User: The target is a DUF3088 domain-containing protein from Vibrionaceae: MKPILFVLKMPFQDEGESWICSHCALIEGAIQVNQSWEDHIDIRRIDFPKPRREVVELIGEDKQWLPVLILEDNVTLTDPIEIINYLASTFGGAKVHP

The starting antibody Fv is: VH: DVQLQESGPSLVKPSQTLSLTCSVTGDFDYNLVWSWIRKFPGNRLEYMGYVDYDGNTYYNPSLKSRISITRDTSKNQYYLDLNSVTTEDTATYYCANNNGDYWGQGTLVTVSA VL: DIVLTQSPATLSVTPGNSVSLSCRASQSVYRSLHWYQQKSHESPRLLIKYAKHRASGIPSRFRGRGRGTRFRLSINSVETEDFGMYFCQQSLYDSLTFGGGTKLEIK

In silico complex, binder last:
């Protein structure tokens, strides 16, 4: 099963202003550095407003926080450092520098 | 199914190079990161290092002057070379994918004069 | 480097009783802490992924918990097949860094 990575589509509008998600931005930077990951994961960029239908369908209404990496055995990772380092340790590439 | 098999000598003399091969067969993601782990007689596990599909490596700092991990992508084979061995390198050597989902059966290597 | 310290080194138990094994990390590994079992003459077997998620085929008597620097593996109603070595391993900063292990043996 390919891992599924949900991140917010950026920039997004909230309360009349334009935003980026700092956690999603870190992950997008890691993807840019590690472009081979795109062959091994299903990356989905989700619009900010809820309900986030694609997310709800896979992990339920109560777990719409992004970013999220969905793995087998109901594992979900939401910390951007854990997500990046999982992908690097699994498929190769650069980890987040401590 | 994925199968990993370690191969190489079971006896190596001190100061020589220990060389092992991991052969991977079955239906697996070609780009997985592959690692070597060893278990000492006292049941301690030591992570040795990995190689990724681009050939990038990480080595345990305790070994980095003596270890080399390489790959042959056309054969799905992954190699461990450990230089200048001593009796303290006697262990069972395993190959595994870096996430620990797939392990070989292990091969005991004894370093003895 | 992150050091994983397991305690106790040896844990003796009568089958049917429950046990808890500890793993402490020298710095936070978030939830990127995994548990392995290794029986005599076998390869390590992944039990728990990411602190609490049982790997496929692992019985429900194995339960993991914790985050950050302190983690535990519980085995409810230990069975004779459970005796062996148990290792924690972190994957956040260094791949497959292992703790020193806990030997689970029959009392």
């Amino acid at each position: 099963m390919k891992p599924i990575l949900f991140v917010l589509k950026m920039p997004f509008q909230d309360e009349g202003e334009s935003w980026i998600c700092s956690h999603c931005a870190l992950i997008e930077g890691a993807i840019q550095v590690n472009q081979s990951w795109e062959d091994h994961i299903d990356i989905r960029r989700i619009d900010f407003p809820k309900p986030r239908r694609e997310v709800v369908e896979l992990i339920g209404e109560d777990k719409q926080w992004l970013p999220v990496l969905i793995l087998e055995d109901n594992v979900t990772l939401t910390d951007p450092i854990e997500i990046i380092n999982y992908l690097a340790s699994t498929f190769g590439g650069a980890k987040v520098h401590p | 199914d994925v199968q990993l098999q370690e191969s190489g000598p079971s006896l190596v003399k001190p100061s020589q190079t220990l060389s092992l091969t991991c052969s991977v067969t079955g239906d697996f993601d070609y780009n997985l990161v592959w690692s070597w782990i060893r278990k000492f007689p006292g049941n301690r596990l030591e992570y040795m290092g990995y190689v990724d599909y681009d050939g990038n490596t990480y080595y345990n700092p305790s070994l980095k002057s003596r270890i080399s991990i390489t790959r042959d992508t056309s054969k799905n084979q992954y190699y461990l070379d450990l230089n200048s061995v001593t009796t303290e390198d006697t262990a069972t050597y395993y190959c595994a994918n870096n996430n620990g989902d797939y392990w070989g059966q292990g091969t005991l290597v004894t370093v003895s004069a | 480097d992150i050091v994983l310290t397991q305690s106790p080194a040896t844990l003796s138990v009568t089958p049917g009783n429950s046990v808890s094994l500890s793993c402490r990390a020298s710095q936070s590994v978030y939830r990127s802490l995994h548990w392995y079992q290794q029986k005599s003459h076998e390869s390590p077997r992944l039990l728990i992924k990411y602190a609490k998620h049982r790997a496929s085929g692992i019985p429900s008597r194995f339960r993991g918990r914790g985050r950050g620097t302190r983690f535990r593996l519980s085995i409810n109603s230990v069975e004779t097949e459970d005796f062996g070595m148990y290792f924690c391993q972190q994957s956040l900063y260094d791949s497959l860094t292992f703790g020193g292990g806990t030997k689970l043996e029959i009392k």

Where do they meet?

Reply: Mainly along the target's helix around Glu82 to Phe91, with nearby His40, Asp73, Val75 and Leu77. All structures here are computer predictions, and every outcome comes from scoring their interfaces, not from measurement. Numbering is sequential along each chain; antibody residues are marked VH or VL, and the rest are the target's. Each candidate is built on and compared with the reference, the best design so far.

User: VL Ser95 in CDR-L3 grazes target Ser89 and Lys95. What does Ser95→Asn do?

Reply: Predicted affinity falls sharply, and the model cannot place the antibody reliably. Such faint contacts don't explain the loss.

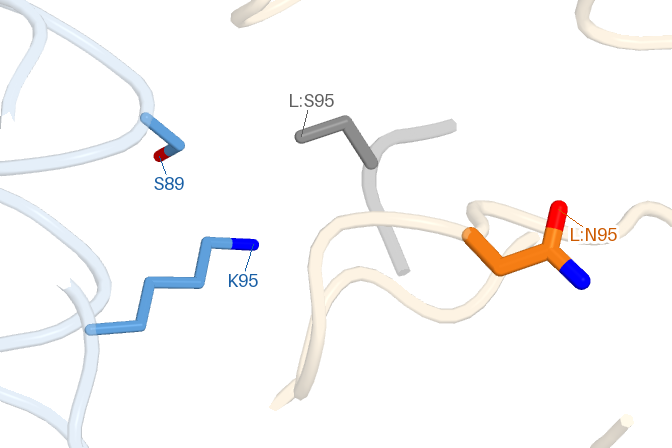
VL Ser95→Asn is overlaid on the earlier pose near Ser89 and Lys95, with the old side chain gray, the new orange and target residues blue. In every panel, a dashed line is a polar contact in that particular model; some don't hold up in repeat predictions, and the text doesn't count them.

User: VL Ser32 in CDR-L1 hydrogen-bonds to target Glu82 through both backbone and side chain. What about Ser32→Lys?

Reply: It scores far below the reference, with no dependable pose. Lysine complements the charge, but is probably too long to replace a close hydroxyl bond.

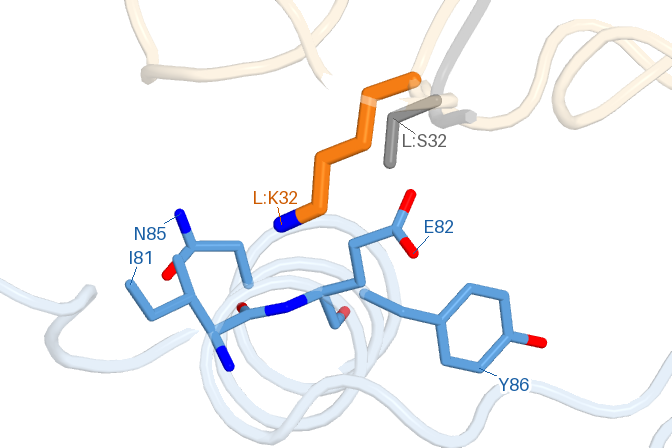
VL Ser32→Lys is overlaid on the earlier pose beside target Glu82, Asn85 and Tyr86.

User: VL His53 in CDR-L2 rests against target Val75. How does His53→Tyr fare?

Reply: Predicted affinity rises, making this the reference. Tyrosine keeps Val75, reaches Asn74 and hydrogen-bonds to Thr76. Its larger, hydroxyl-tipped ring seems to suit a strand offering both nonpolar and polar partners.

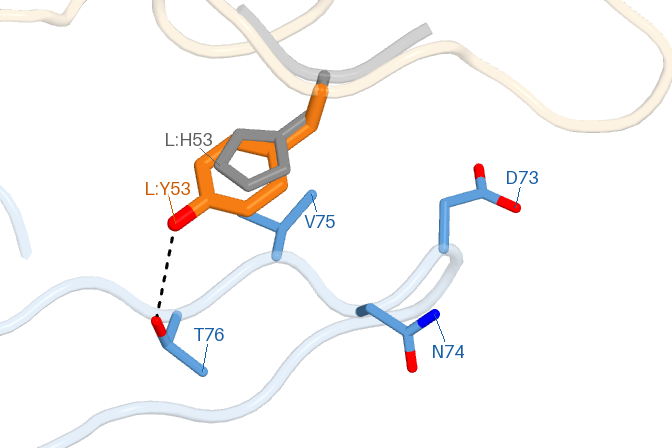
VL His53→Tyr is shown with target Asn74, Val75 and Thr76.

User: VH Asn31 in CDR-H1 touches and hydrogen-bonds to target His40. Suppose Asn31→Ser accompanies the reversal VL Tyr53→His?

Reply: Computed binding goes down. Serine preserves the His40 contacts, while histidine loses Asn74 and Thr76, so the reversal is the likelier cause.

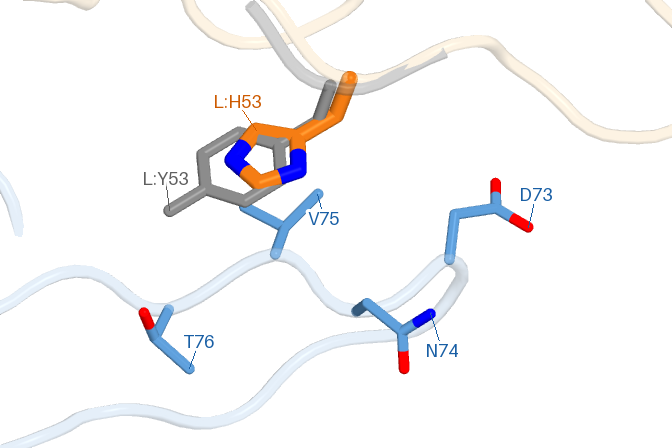
VL Tyr53→His is shown with target Asn74, Val75 and Thr76.

User: Framework VL Lys49 forms a salt bridge with target Asp73, and VL Tyr93 in CDR-L3 brushes Lys95. What about Lys49→His with Tyr93→Arg?

Reply: By the model, this candidate is far less likely to bind, and its placement is uncertain. Shorter, mostly neutral histidine probably gives up the bridge, and arginine might repel Lys95, but either mutation could be responsible.

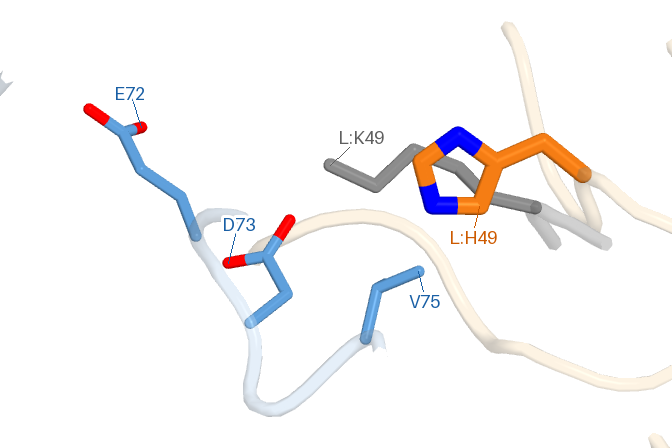
VL Lys49→His appears near target Glu72, Asp73 and Val75.

User: VH Leu32 in CDR-H1 just reaches target Thr90, while VL Tyr30 in CDR-L1 lies against Asp79 and Glu82. What do Leu32→Arg and Tyr30→Lys do?

Reply: Predicted affinity rises greatly, and both enter the reference. Lysine keeps the two acidic partners and forms a salt bridge with Asp79. Arginine lies against His40 and Phe91, its backbone bonding to that of Thr90. Nearby, VH Tyr30 gains target Lys2 and Pro3, while VH Asn31 leaves His40. Charge pairing and added packing may both help; their shares are unknown.

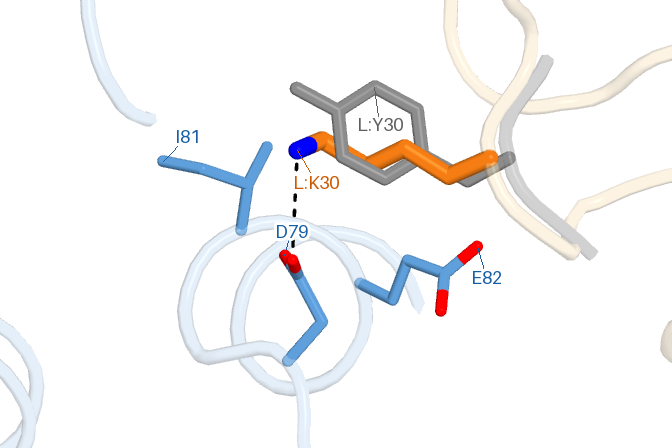
VL Tyr30→Lys is shown with target Asp79, Ile81 and Glu82.

User: VL Asp94 in CDR-L3 makes a salt bridge to target Lys95. And Asp94→Leu?

Reply: Computed binding is about unchanged, so the reference stays. Leucine leans on Lys95, perhaps making up for the bridge through hydrocarbon contact.

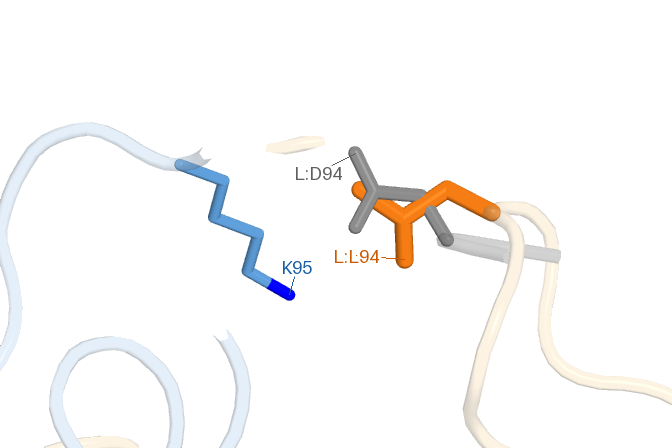
VL Asp94→Leu appears beside target Lys95.

User: VL Leu96 in that loop has no lasting target contact. What about Leu96→Tyr?

Reply: It scores about level and isn't kept. Tyrosine hydrogen-bonds to Lys95, but trading bonds to water for this one may gain little.

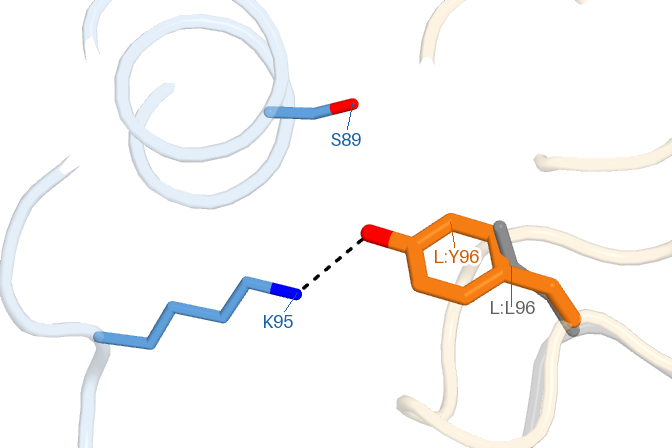
VL Leu96→Tyr is shown with target Ser89 and Lys95.

User: Consider VH Asn31→Gln with VL Arg31→Tyr, Tyr50→Leu and Ala55→Arg. Respectively, the old residues graze target Thr90, bond to Glu82 through the backbone, cover Leu77 and Tyr86, and skim Asp73.

Reply: Predicted affinity falls steeply. The first two contacts persist, but in CDR-L2, VL Leu50 loses Tyr86 and VL Arg55 finds no steady partner. The VL Lys49 salt bridge also disappears. Removing the aromatic ring may loosen this patch, though no mutation is isolated.

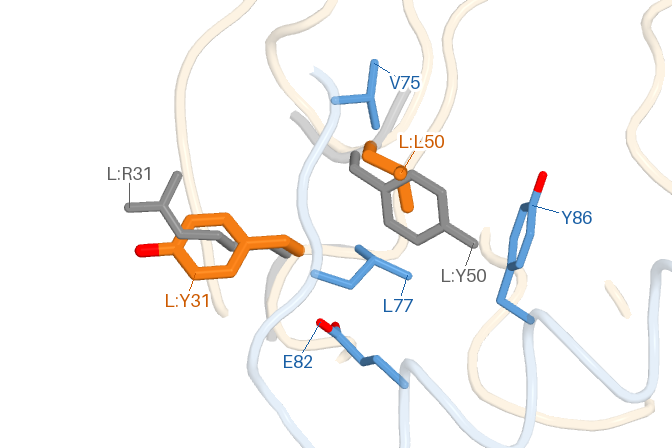
VL Tyr50→Leu and Arg31→Tyr appear with target Leu77, Glu82 and Tyr86.

User: VH Val33 in CDR-H1 contacts target Ser89, and VL Lys30 pairs with Asp79. What about Val33→Pro plus Lys30→Arg?

Reply: The pair scores far below the reference. Arginine keeps the bridge, and proline touches Ser89, Thr90 and Gly92, but VH Asp29 loses its bond to His40 and VH Tyr30 leaves Lys2 and Pro3. Proline may distort the loop, although arginine could contribute.

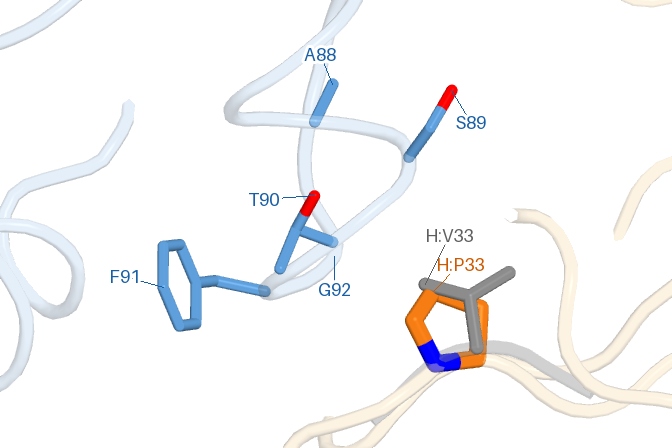
VH Val33→Pro is shown with target Ser89, Thr90 and Gly92.

User: VH Asp29, VL Ser56 and VL Leu92 make backbone bonds to target His40, Asp73 and Asn85, respectively; VL Ala55 skims Asp73. What of VH Asp29→Val with VL Ala55→His, Ser56→Lys and Leu92→Glu?

Reply: Computed binding goes far down, and no convincing arrangement emerges. Placing glutamate near target Glu82 could cause repulsion, but that is only one possible cause.

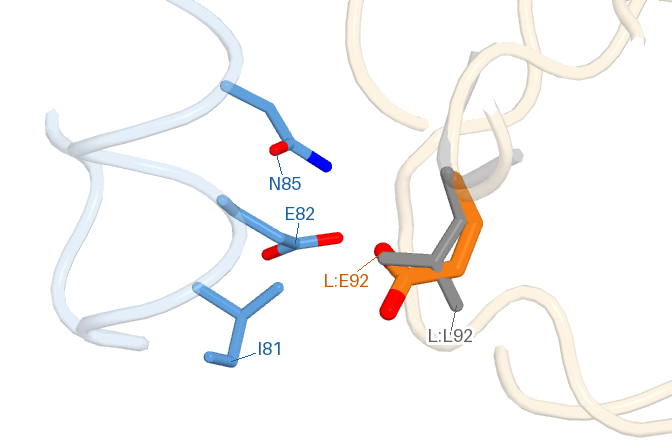
VL Leu92→Glu is overlaid on the earlier pose near target Ile81, Glu82 and Asn85.

User: VL Tyr93 now lacks a steady target partner. What does Tyr93→Ser do?

Reply: The model finds binding much less likely and settles on no pose. Contacts don't explain this; the ring may support the antibody's own loop. Its removal could also have hurt the earlier candidate with arginine here.

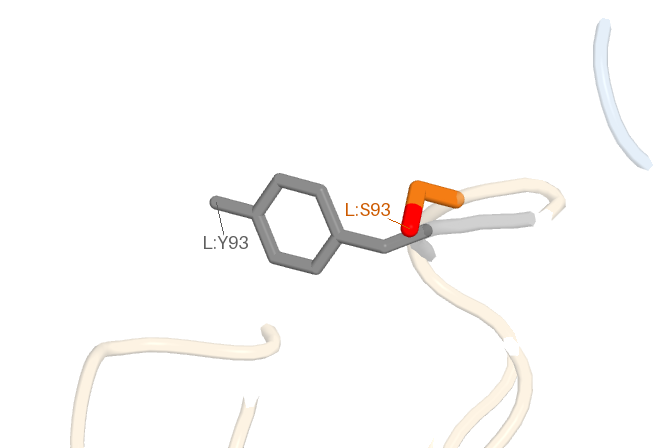
VL Tyr93→Ser is overlaid on the earlier pose, with no target residue close enough to draw.

User: VH Asn31 only brushes target Thr90. How about Asn31→Tyr?

Reply: Predicted affinity hardly moves, and the reference stands. Tyrosine also just brushes Thr90. VH Tyr30 gains a hydrogen bond to Tyr86 while VH Asp29 and VH Asn98 lose bonds, so the changes may cancel.

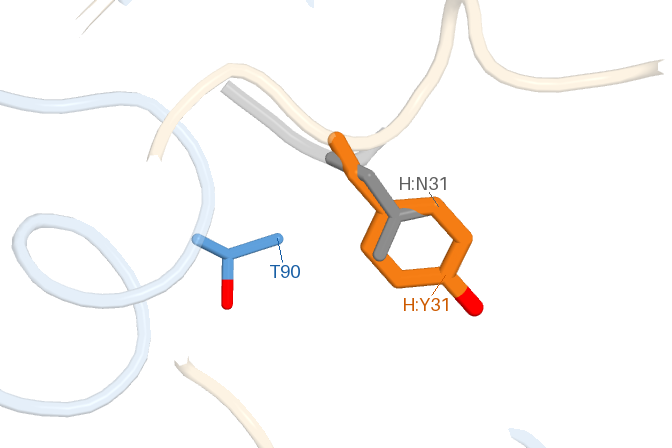
VH Asn31→Tyr appears beside target Thr90.

User: VL Ser56 in CDR-L2 bonds through its backbone to target Asp73. And Ser56→Asn?

Reply: This scores below the reference. The bond is lost and asparagine scarcely reaches Asp73, suggesting that a small side chain helps position this backbone.

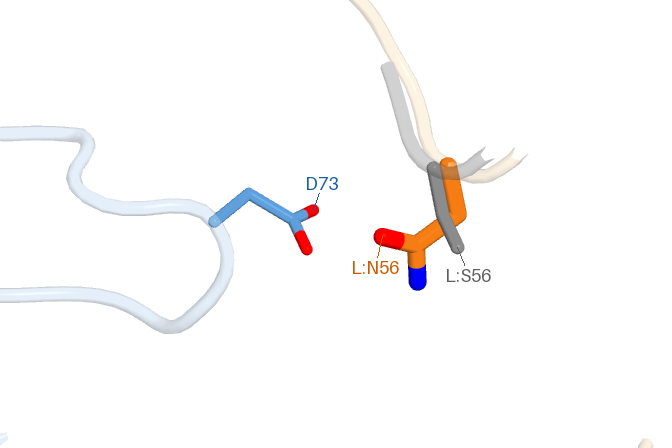
VL Ser56→Asn is shown with target Asp73.

User: VH Tyr30 in CDR-H1 sits against target Lys2, Pro3 and Phe91. What about Tyr30→Trp?

Reply: Computed binding stays roughly level, so tyrosine remains. Tryptophan makes only glancing contact with Thr90 and Phe91, which leaves the tie unexplained.

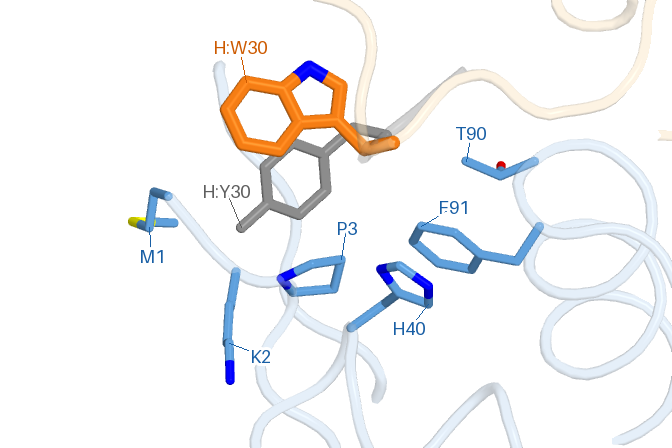
VH Tyr30→Trp appears with target Lys2, Pro3, Thr90 and Phe91.

User: Suppose VH Asn31→Tyr and Thr57→Ala, the latter in CDR-H2, join VL Ser95→Pro and Leu96→Tyr? The asparagine grazes target Thr90; the others have no stable contact.

Reply: Predicted affinity rises, and this becomes the reference. VL Tyr96 hydrogen-bonds to Ser89, VH Tyr31 grazes Thr90, and alanine and proline make no steady contact. VH Tyr30 gains Tyr86 and Thr90, though some other VH contacts go. Neither tyrosine helps alone, so perhaps proline shapes CDR-L3 to redirect VL Tyr96, but the credit belongs to the combination.

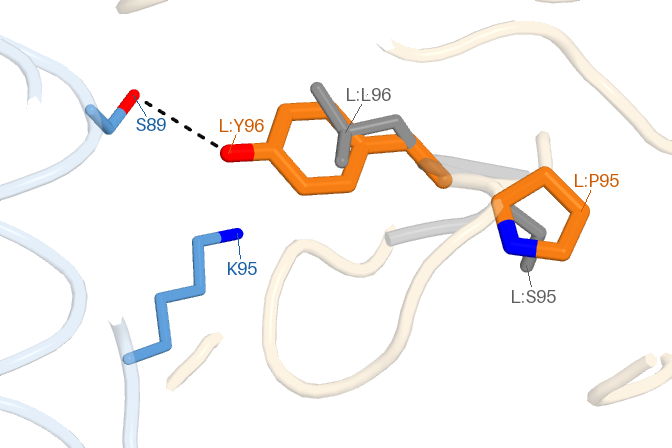
VL Leu96→Tyr and Ser95→Pro are shown with target Ser89 and Lys95.

User: VL Tyr50 now rests on target Leu77. What does Tyr50→Met do?

Reply: Computed binding goes down sharply. Methionine touches Leu77 and Glu82, but VL Tyr96 loses its bond to Ser89 and VH contacts rearrange. Together with the earlier leucine candidate, this suggests that tyrosine's rigid ring helps seat the interface.

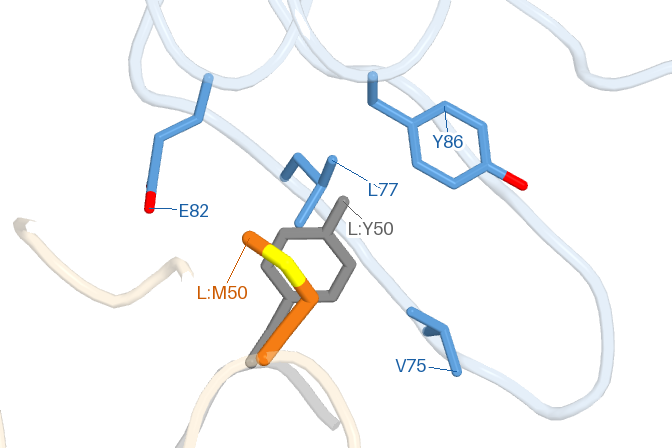
VL Tyr50→Met appears with target Leu77, Glu82 and Tyr86.

User: Which design comes out best?

Reply: The one carrying VH Asn31→Tyr, Leu32→Arg and Thr57→Ala with VL Tyr30→Lys, His53→Tyr, Ser95→Pro and Leu96→Tyr. It scores far above the start, with a confidently predicted interface.

Its sequence is: VH: DVQLQESGPSLVKPSQTLSLTCSVTGDFDYYRVWSWIRKFPGNRLEYMGYVDYDGNAYYNPSLKSRISITRDTSKNQYYLDLNSVTTEDTATYYCANNNGDYWGQGTLVTVSA VL: DIVLTQSPATLSVTPGNSVSLSCRASQSVKRSLHWYQQKSHESPRLLIKYAKYRASGIPSRFRGRGRGTRFRLSINSVETEDFGMYFCQQSLYDPYTFGGGTKLEIK

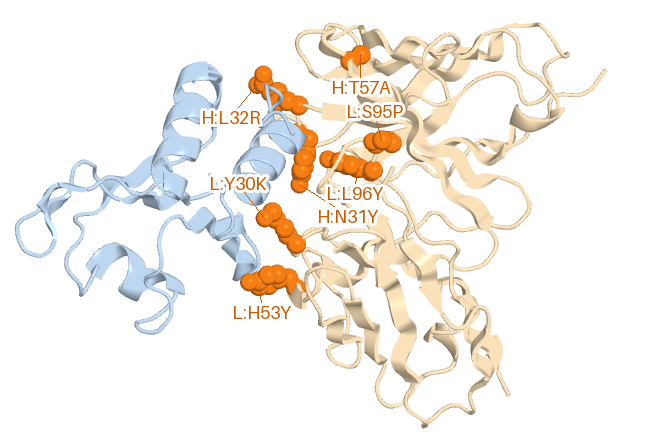
The final complex shows the target in pale blue and the antibody in pale orange, with mutated side chains as orange spheres.

User: What does this target want from a binder?

Reply: The predictions favor tyrosines at VL 50 and 53 against the target's Asn74 to Leu77 strand, lysines at VL 30 and 49 opposite Asp79 and Asp73, and a small hydrogen-bonding serine at VL 32 for Glu82. Around target Ser89 to Phe91, they favor packing and hydrogen bonds from VH Tyr30, VH Arg32, the CDR-H3 asparagines VH 98 and 99, and VL Tyr96. Support for the lysines, arginine and VL Tyr96 comes from combined mutations, and for the asparagines from contacts alone.

VH 30, VH 31 and VL 94 tolerate some change. The predictions argue against enlarging VL Ser32 or VL Ser56, putting asparagine at VL 95, or removing the ring at VL 50 or 93, even though the latter has no steady target contact. Less certainly, they also disfavor proline at VH 33 and an acidic side chain near target Glu82.